# Shaping a minibinder against a MarR family regulator

The surface covered by this binder is mostly helical, with aromatic and aliphatic side chains bordered by several arginines and a short loop. It belongs to a MarR family winged helix-turn-helix transcriptional regulator from Frisingicoccus sp. The binder is a 72-residue minibinder with three helices.

Target sequence: MENHSFLIYGKHFRQFYHQEFQTLCAEYALSQLEIDILLFLKNNPSFNTARDICLMRGFAKSNVSKALETLKAKGYIFSQEDTESRKVHRLFLKQEKEVTIQKFLECQKNCFSVMLEGFSEKELETFRSFMQRVDENMVCRLK

Starting binder sequence: GFTQEDLQEVIRSFDALEESGKGSFPQYYAVAKRGGQIYAETDVSKLPPEDRKKLEELKDLNNFFSLLVDYL

The two are predicted to dock like this:
Amino acid sequence: MENHSFLIYGKHFRQFYHQEFQTLCAEYALSQLEIDILLFLKNNPSFNTARDICLMRGFAKSNVSKALETLKAKGYIFSQEDTESRKVHRLFLKQEKEVTIQKFLECQKNCFSVMLEGFSEKELETFRSFMQRVDENMVCRLK
Amino acid sequence: GFTQEDLQEVIRSFDALEESGKGSFPQYYAVAKRGGQIYAETDVSKLPPEDRKKLEELKDLNNFFSLLVDYL
């Protein structure tokens, strides 16, 4: 159990998170990536392009493209050309799937509740502040 | 897009953190965020296996941090 690297935490998160979604993936015949995309759109409605999904979650473009096709065919999403740019397609969750997507959202919330068990409110506020401070330092240097 | 130089810069940053053995949370957070963005727009099948592994590790860490930030 060493060490100084935070990289193992990403691996442990992926393993735990995927484990917790296994039953839902099987029940709804969706991949983890497909559920990840639905939750991204639910949680980030103003960032609703394929490019947004790829860049903000670090998903590979080809995998996202295939997942979006599947989600459209299964009736989870639809796309529309942006009103200001015909090259941009915006993605929207279908209302008929709202109850199902809420189940995925509750699973996600439970994952984080488990991961954050035992933390005080003050500890969580401090952690949020650290992440915000790192982001602010980076943003101040962006062109 | 991202250039070949951008890719090599993030790999060098990864190597520096690992070589130091003392990378901090803010340093890993920044490198992971950058690495995840590059991963999304890079054909990793064309990378040397070691570089691909490094970029995949950064992508996993970025995913963790991104979802945690959204939750908090």

Every structure and effect described here comes from a computed prediction of the interface, not from measurement. Each step mutates the best design so far and is compared with it, and mutations carry forward only when the variant ranks better.

1. What happens on changing the binder's glutamate 57 to glutamine and leucine 68 to asparagine? The variant ranks worse. Both sit in helix 3, where Gln57 keeps the contact with target Leu7. Leu68 lies against target Phe112, Leu116 and Phe127, and Asn68 no longer reaches Leu116. A polar amide probably suits this greasy patch poorly, though the effects of the two mutations cannot be separated.

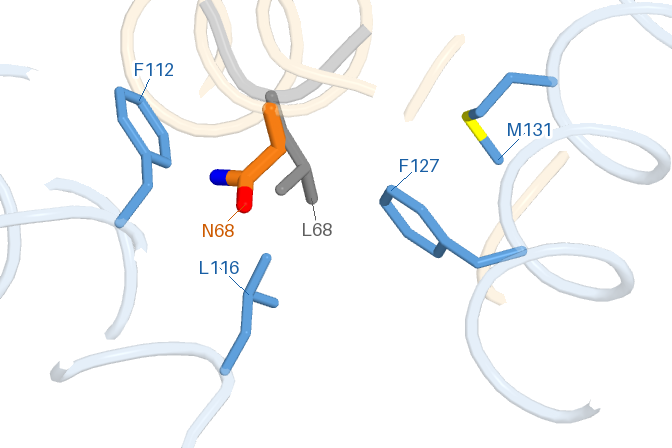
Leucine 68 to asparagine, with the old side chain gray, the new one orange, and target Phe112, Leu116, Phe127 and Met131 blue. In every panel, a dashed line is a polar contact in that particular model; a bond that most other predictions lack is treated as absent in the text.

2. How does the binder fare with tyrosine 28 to asparagine and phenylalanine 64 to glutamate? The calculation disfavors the pair. Position 28, in helix 2, still touches target Phe6. In helix 3, Glu64 stays on target Phe13 but trades Tyr9 for Gly10 and a salt bridge with Arg14. The new charge pair may not repay the loss of aromatic bulk at one or both positions.

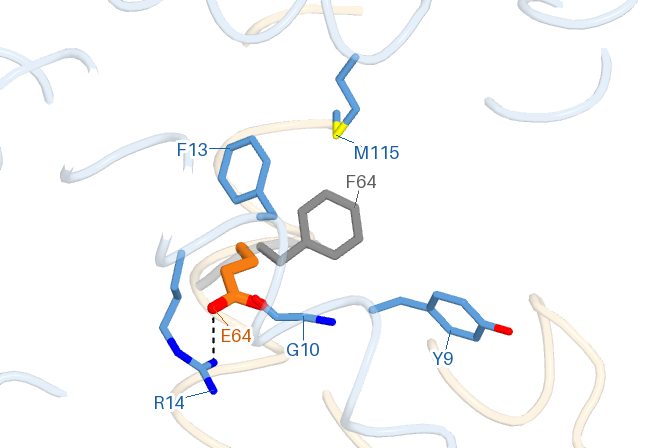
Phenylalanine 64 to glutamate, beside target Tyr9, Gly10, Phe13 and Arg14.

3. What about alanine 40 to arginine with leucine 67 to isoleucine? This ranks far worse, and the binder cannot be placed reliably. Beforehand, Ala40 in helix 2 fits against target Cys54, Leu55 and Gly58, while Leu67 in helix 3 meets target Phe13, Tyr17, Arg57 and Phe112. A long, positive arginine could crowd the alanine's site, but neither mutation is tested alone.

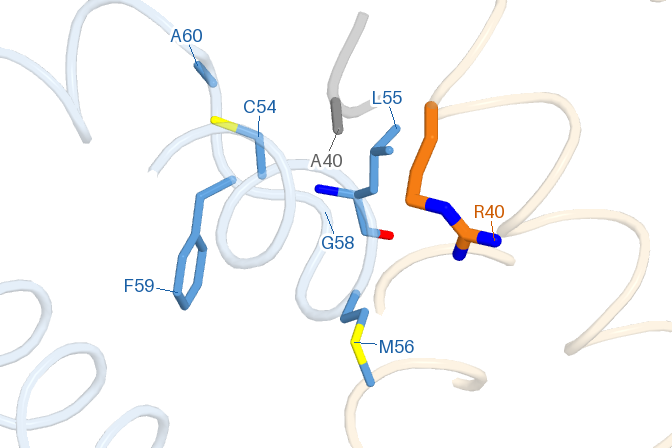
Alanine 40 to arginine, near target Cys54, Leu55 and Gly58.

4. Does phenylalanine 14 to glutamine make a difference? It is predicted to be neutral. Either side chain reaches from helix 1 to target Leu7, with small shifts in packing elsewhere. That contact apparently does not need an aromatic ring.

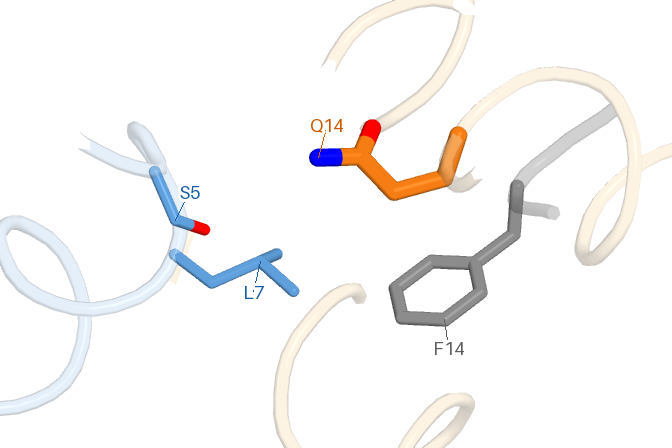
Phenylalanine 14 to glutamine, with target Ser5 and Leu7.

5. Where does leucine 61 to tyrosine rank? It ranks worse. Leu61, in helix 3, rests on target Phe6 and Leu7, and tyrosine extends to Tyr9 and Gly10 as well. However, binder Phe64 loses target Tyr9, and binder Leu72 loses target Phe127. The larger ring seems to gain its contacts at the expense of other binder residues.

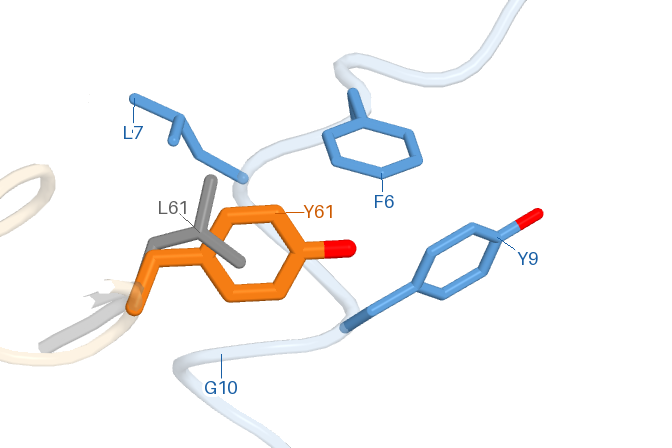
Leucine 61 to tyrosine, among target Phe6, Leu7, Tyr9 and Gly10.

6. What follows from tyrosine 39 to glutamate with phenylalanine 64 to arginine? The combination is predicted to be strongly deleterious, and no dependable model of the complex emerges. Before the change, Tyr39 in helix 2 only grazes target Gly58 and Ala60, whereas Phe64 lies against target Tyr9 and Phe13. Putting a charge by those rings is a plausible cost, as in step 2, although Glu39 may contribute.

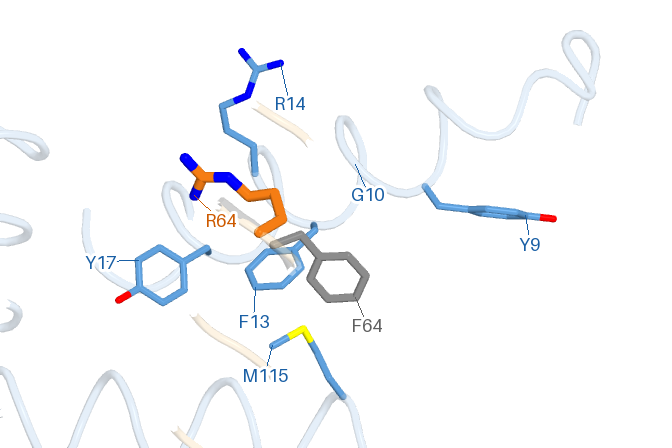
Phenylalanine 64 to arginine, near target Tyr9, Phe13 and Arg14.

7. How does leucine 67 to valine compare? The ranking is about the same. The shorter side chain loses target Tyr17 but keeps Phe13, Arg57 and Phe112. Nearby, binder Ser66 gains a hydrogen bond to the backbone of target Met56, and binder Asp70 gains one to target Asn44. These gains may offset the lost packing.

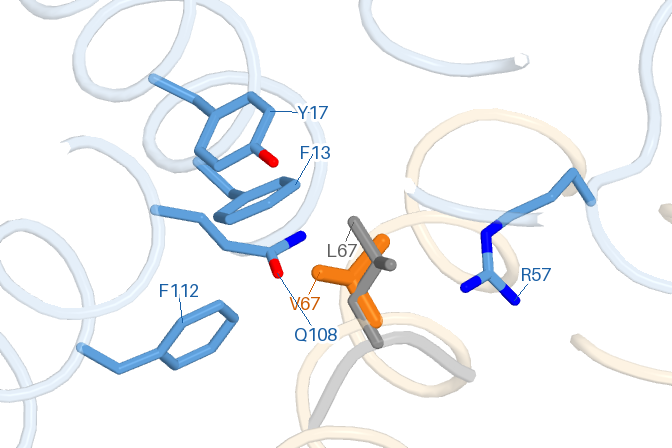
Leucine 67 to valine, with target Phe13, Tyr17, Arg57 and Phe112.

8. What does phenylalanine 64 to tryptophan do? It is disfavored by the calculation. Tryptophan meets target Tyr9 and Phe13 just as phenylalanine does, and binder Leu68 adds a contact with target Met131. The contacts do not explain the decline, though the larger ring may fit less comfortably.

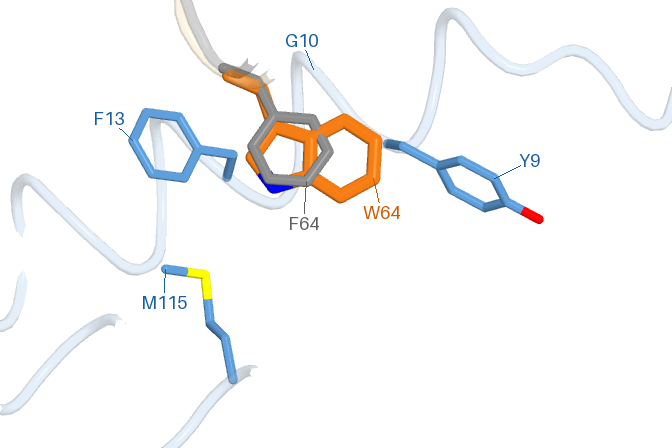
Phenylalanine 64 to tryptophan, beside target Tyr9, Phe13 and Met115.

9. What is the effect of leucine 67 to histidine? The variant ranks better and becomes the best design so far. His67 keeps target Phe13, Arg57 and Phe112 and gives up Tyr17. Around it, binder Asn63 gains a hydrogen bond to the backbone of target Arg57, while binder Ser66 bonds to the Met56 backbone and to Arg57 of the target. A flat, polar ring may suit this boundary between aromatic and charged residues, letting its neighbors form hydrogen bonds.

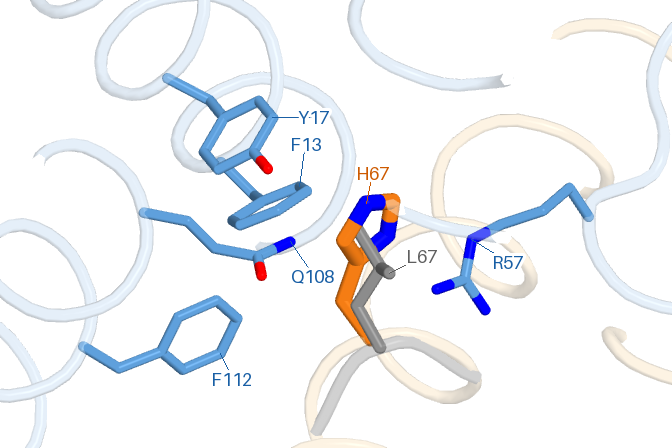
Leucine 67 to histidine, among target Phe13, Tyr17, Arg57 and Phe112.

10. With His67 in place, how does lysine 59 to alanine fare? It is predicted to be beneficial and is carried forward. Lys59, in helix 3, leans on target Gly58, whereas alanine only brushes Arg57 and Gly58. Binder Tyr39 now settles against target Ala60. Removing a long, positive side chain near target Arg57 may ease the approach to the adjoining loop.

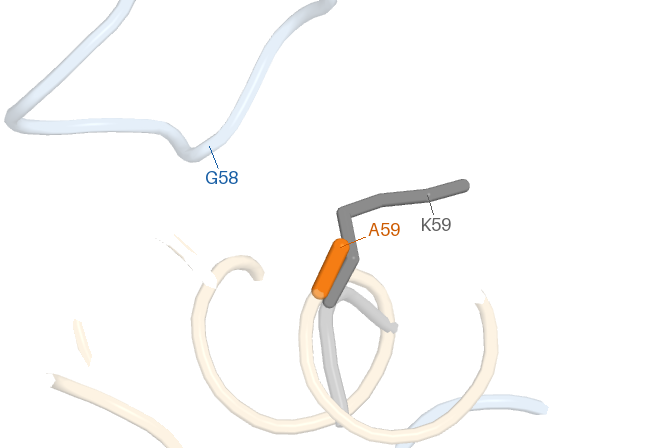
Lysine 59 to alanine, next to target Gly58.

11. Does histidine 67 to threonine change the ranking? It stays about level, so histidine remains. Thr67 touches target Phe13 and Phe112 and hydrogen-bonds to Arg57, while binder Asn62 replaces Asn63 in bonding to that arginine's backbone. Threonine matches histidine where the similarly shaped valine only matches leucine, which suggests that some polarity helps here.

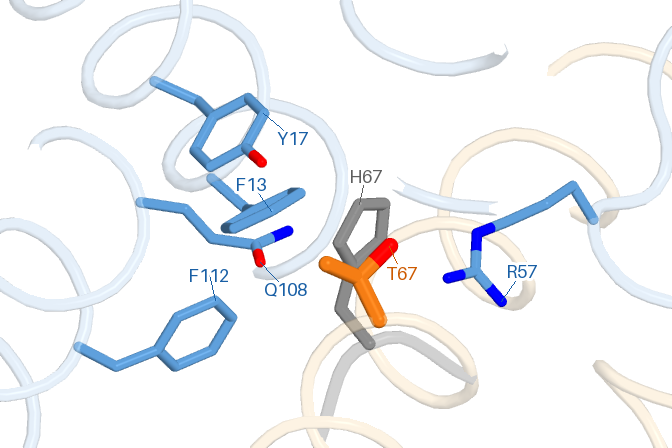
Histidine 67 to threonine, with target Phe13, Arg57 and Phe112.

12. What comes of glutamate 41 to alanine? It ranks far worse, leaving the binder's position uncertain. Glu41, in helix 2, forms a salt bridge with target Arg51 and lies against Leu55. Alanine has neither the charge nor the reach, so this single mutation points to the glutamate as an anchor of the modelled complex.

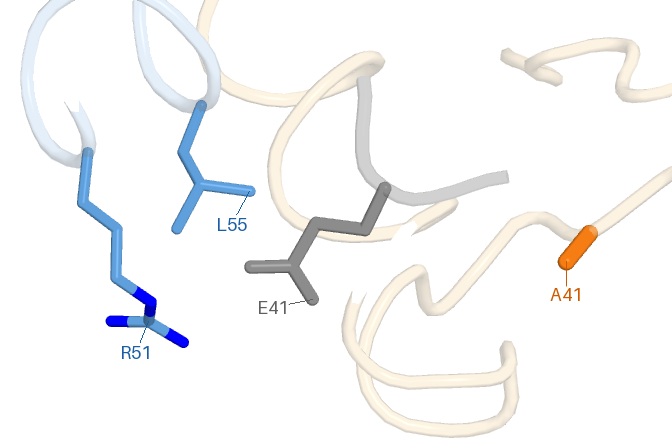
Glutamate 41 to alanine, laid onto the earlier design's pose beside target Arg51 and Leu55.

13. How do glutamate 41 to lysine and alanine 59 to arginine perform together? The calculation strongly disfavors them. Lys41 still touches target Leu55, but it puts a positive charge beside Arg51 in place of the salt bridge. Arg59 reaches target Gly58, restoring the kind of side chain removed in step 10. Both mutations could plausibly contribute.

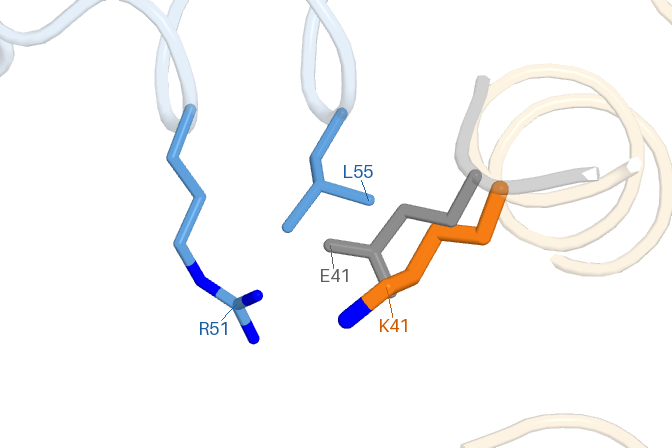
Glutamate 41 to lysine, with target Arg51 and Leu55.

14. What about isoleucine 11 to phenylalanine with phenylalanine 65 to methionine? The pair is favored by the calculation, and both join the best design so far. Position 11, in helix 1, has no consistent contact with the target before or after. In helix 3, Phe65 only skims target Met131, whereas Met65 lies against target Phe6. Binder Phe14 and Glu18 also engage Phe6, and binder Ala40 gains a backbone-to-backbone hydrogen bond with target Lys61. Meanwhile, binder Tyr29 leaves target Met131 and Val134, and binder Lys33 loses its salt bridge with target Asp135. The binder appears to reseat itself, and neither mutation can take sole credit.

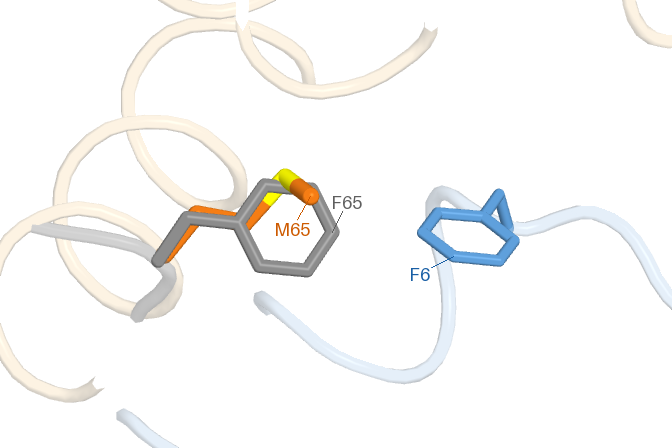
Phenylalanine 65 to methionine, next to target Phe6.

15. Where does glutamate 41 to lysine rank when paired with histidine 67 to alanine? It ranks worse. Lys41 again faces the like charge of target Arg51. Ala67 keeps target Phe13 but loses Arg57 and Phe112, and the hydrogen bonds around Arg57 rearrange. Repulsion and lost packing are both likely costs, though the contacts leave unclear why the drop is smaller than in step 13.

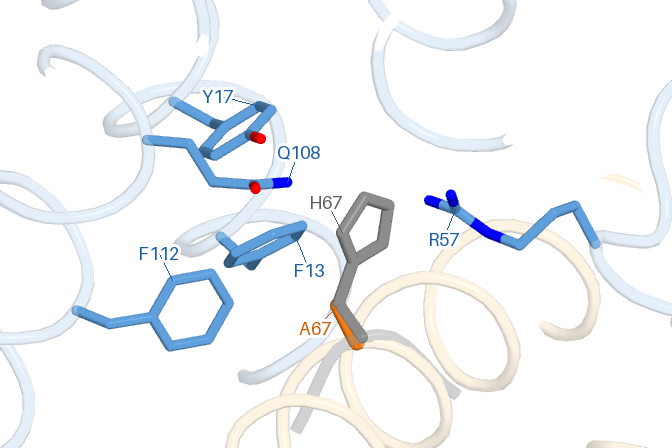
Histidine 67 to alanine, near target Phe13, Arg57 and Phe112.

16. What does leucine 61 to isoleucine do? It is predicted to be strongly deleterious. Ile61 still touches target Phe6 and Leu7, but binder Leu58 loses Leu7, and binder Ala40 loses its bond to target Lys61. Binder Tyr29 returns to target Met131 and Val134, partly reversing the shift of step 14. Isoleucine branches next to the backbone, which may disturb how helix 3 sits, although its own contacts do not explain so large an effect.

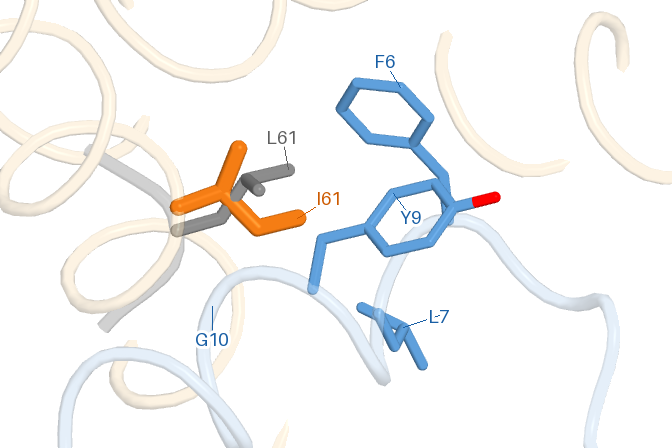
Leucine 61 to isoleucine, beside target Phe6 and Leu7.

17. How does glutamate 41 to proline fare? It ranks far worse, with no trustworthy placement on the target. Proline cannot form the salt bridge with target Arg51 and may also distort helix 2. Since alanine causes a similar fall, losing the acidic side chain may be explanation enough.

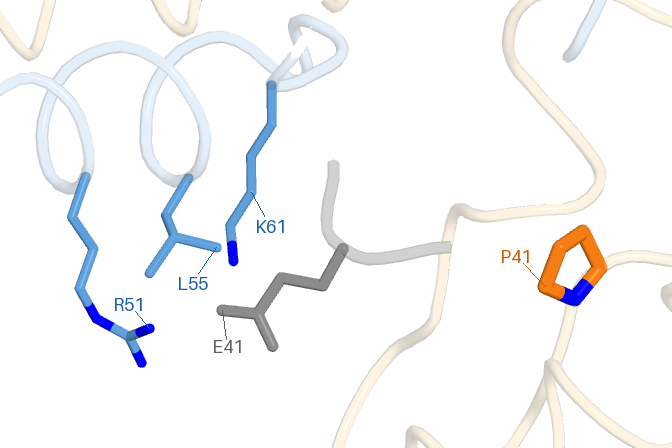
Glutamate 41 to proline, laid onto the earlier design's pose near target Arg51, Leu55 and Lys61.

18. What follows from phenylalanine 14 to tyrosine with glutamate 57 to aspartate? Together they are predicted to be neutral, and neither is kept. Tyr14 preserves the packing against target Phe6 and Leu7 and adds hydrogen bonds to their backbones and to Ser5. Asp57 stays on target Leu7 and gains a salt bridge with Lys11. Such polar contacts compete with water, which may be why they bring no net gain.

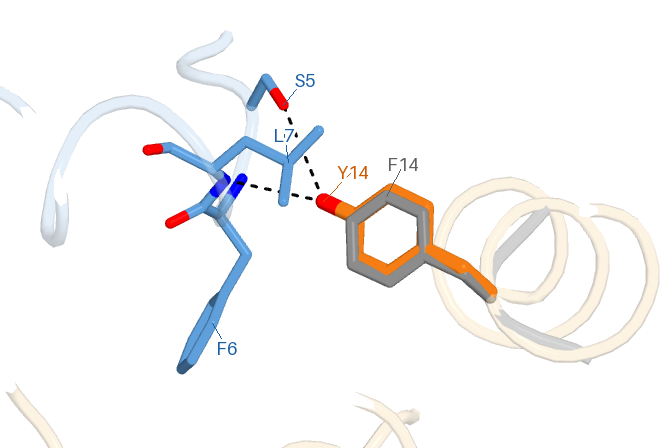
Phenylalanine 14 to tyrosine, with target Ser5, Phe6 and Leu7.

19. What is the effect of aspartate 60 to tyrosine? The calculation disfavors it. Asp60, in helix 3, sits over target Gly10 and forms a salt bridge with Arg14. Tyrosine touches both residues but has no charge, and its packing seems a poor substitute for the charge pair.

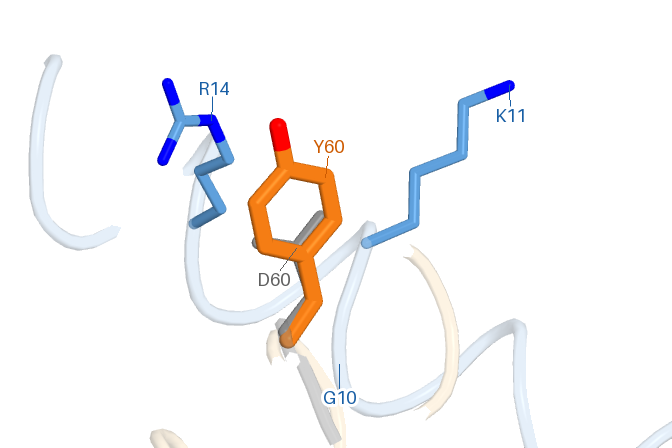
Aspartate 60 to tyrosine, near target Gly10, Lys11 and Arg14.

The best design overall comes from step 14. It carries isoleucine 11 to phenylalanine, lysine 59 to alanine, phenylalanine 65 to methionine and leucine 67 to histidine. It ranks far better than the starting binder, and its interface is predicted with confidence.

Final binder sequence: GFTQEDLQEVFRSFDALEESGKGSFPQYYAVAKRGGQIYAETDVSKLPPEDRKKLEELADLNNFMSHLVDYL

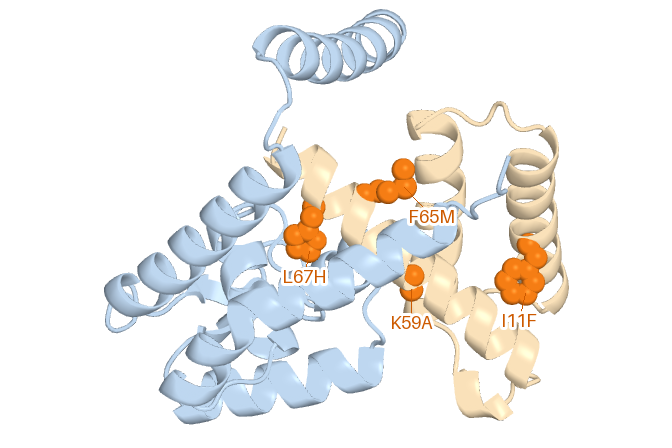
The whole final complex, with the target pale blue, the binder pale orange and the side chains that differ from the start as orange spheres.

On this target, the predictions favor a closely fitted hydrophobic face along binder helix 3. Binder Leu61 covers target Phe6 and Leu7, binder Phe64 meets target Tyr9, Phe13 and Met115, and binder Tyr71 and Leu72 extend the face to target Phe112, Leu116 and Phe127. Binder Met65, also on target Phe6, is favored in combination with binder Phe11.

Around that face, the predictions favor side chains that complement the target's arginines. Binder Glu41 opposite target Arg51 stands out, followed by binder Asp60 opposite target Arg14. Near target Arg57, the preference is for a small residue at binder position 59 and one that is polar yet able to pack, histidine or threonine, at 67. Binder position 14 is tolerant, accepting glutamine as readily as phenylalanine.

The predictions argue against removing the binder's negative charge at 41 or 60, replacing Leu61 with a bulkier or differently branched residue, and enlarging Phe64. On the weaker evidence of paired mutations, they also discourage a charge at 64, a polar residue at 68 and a long, positive side chain at 40.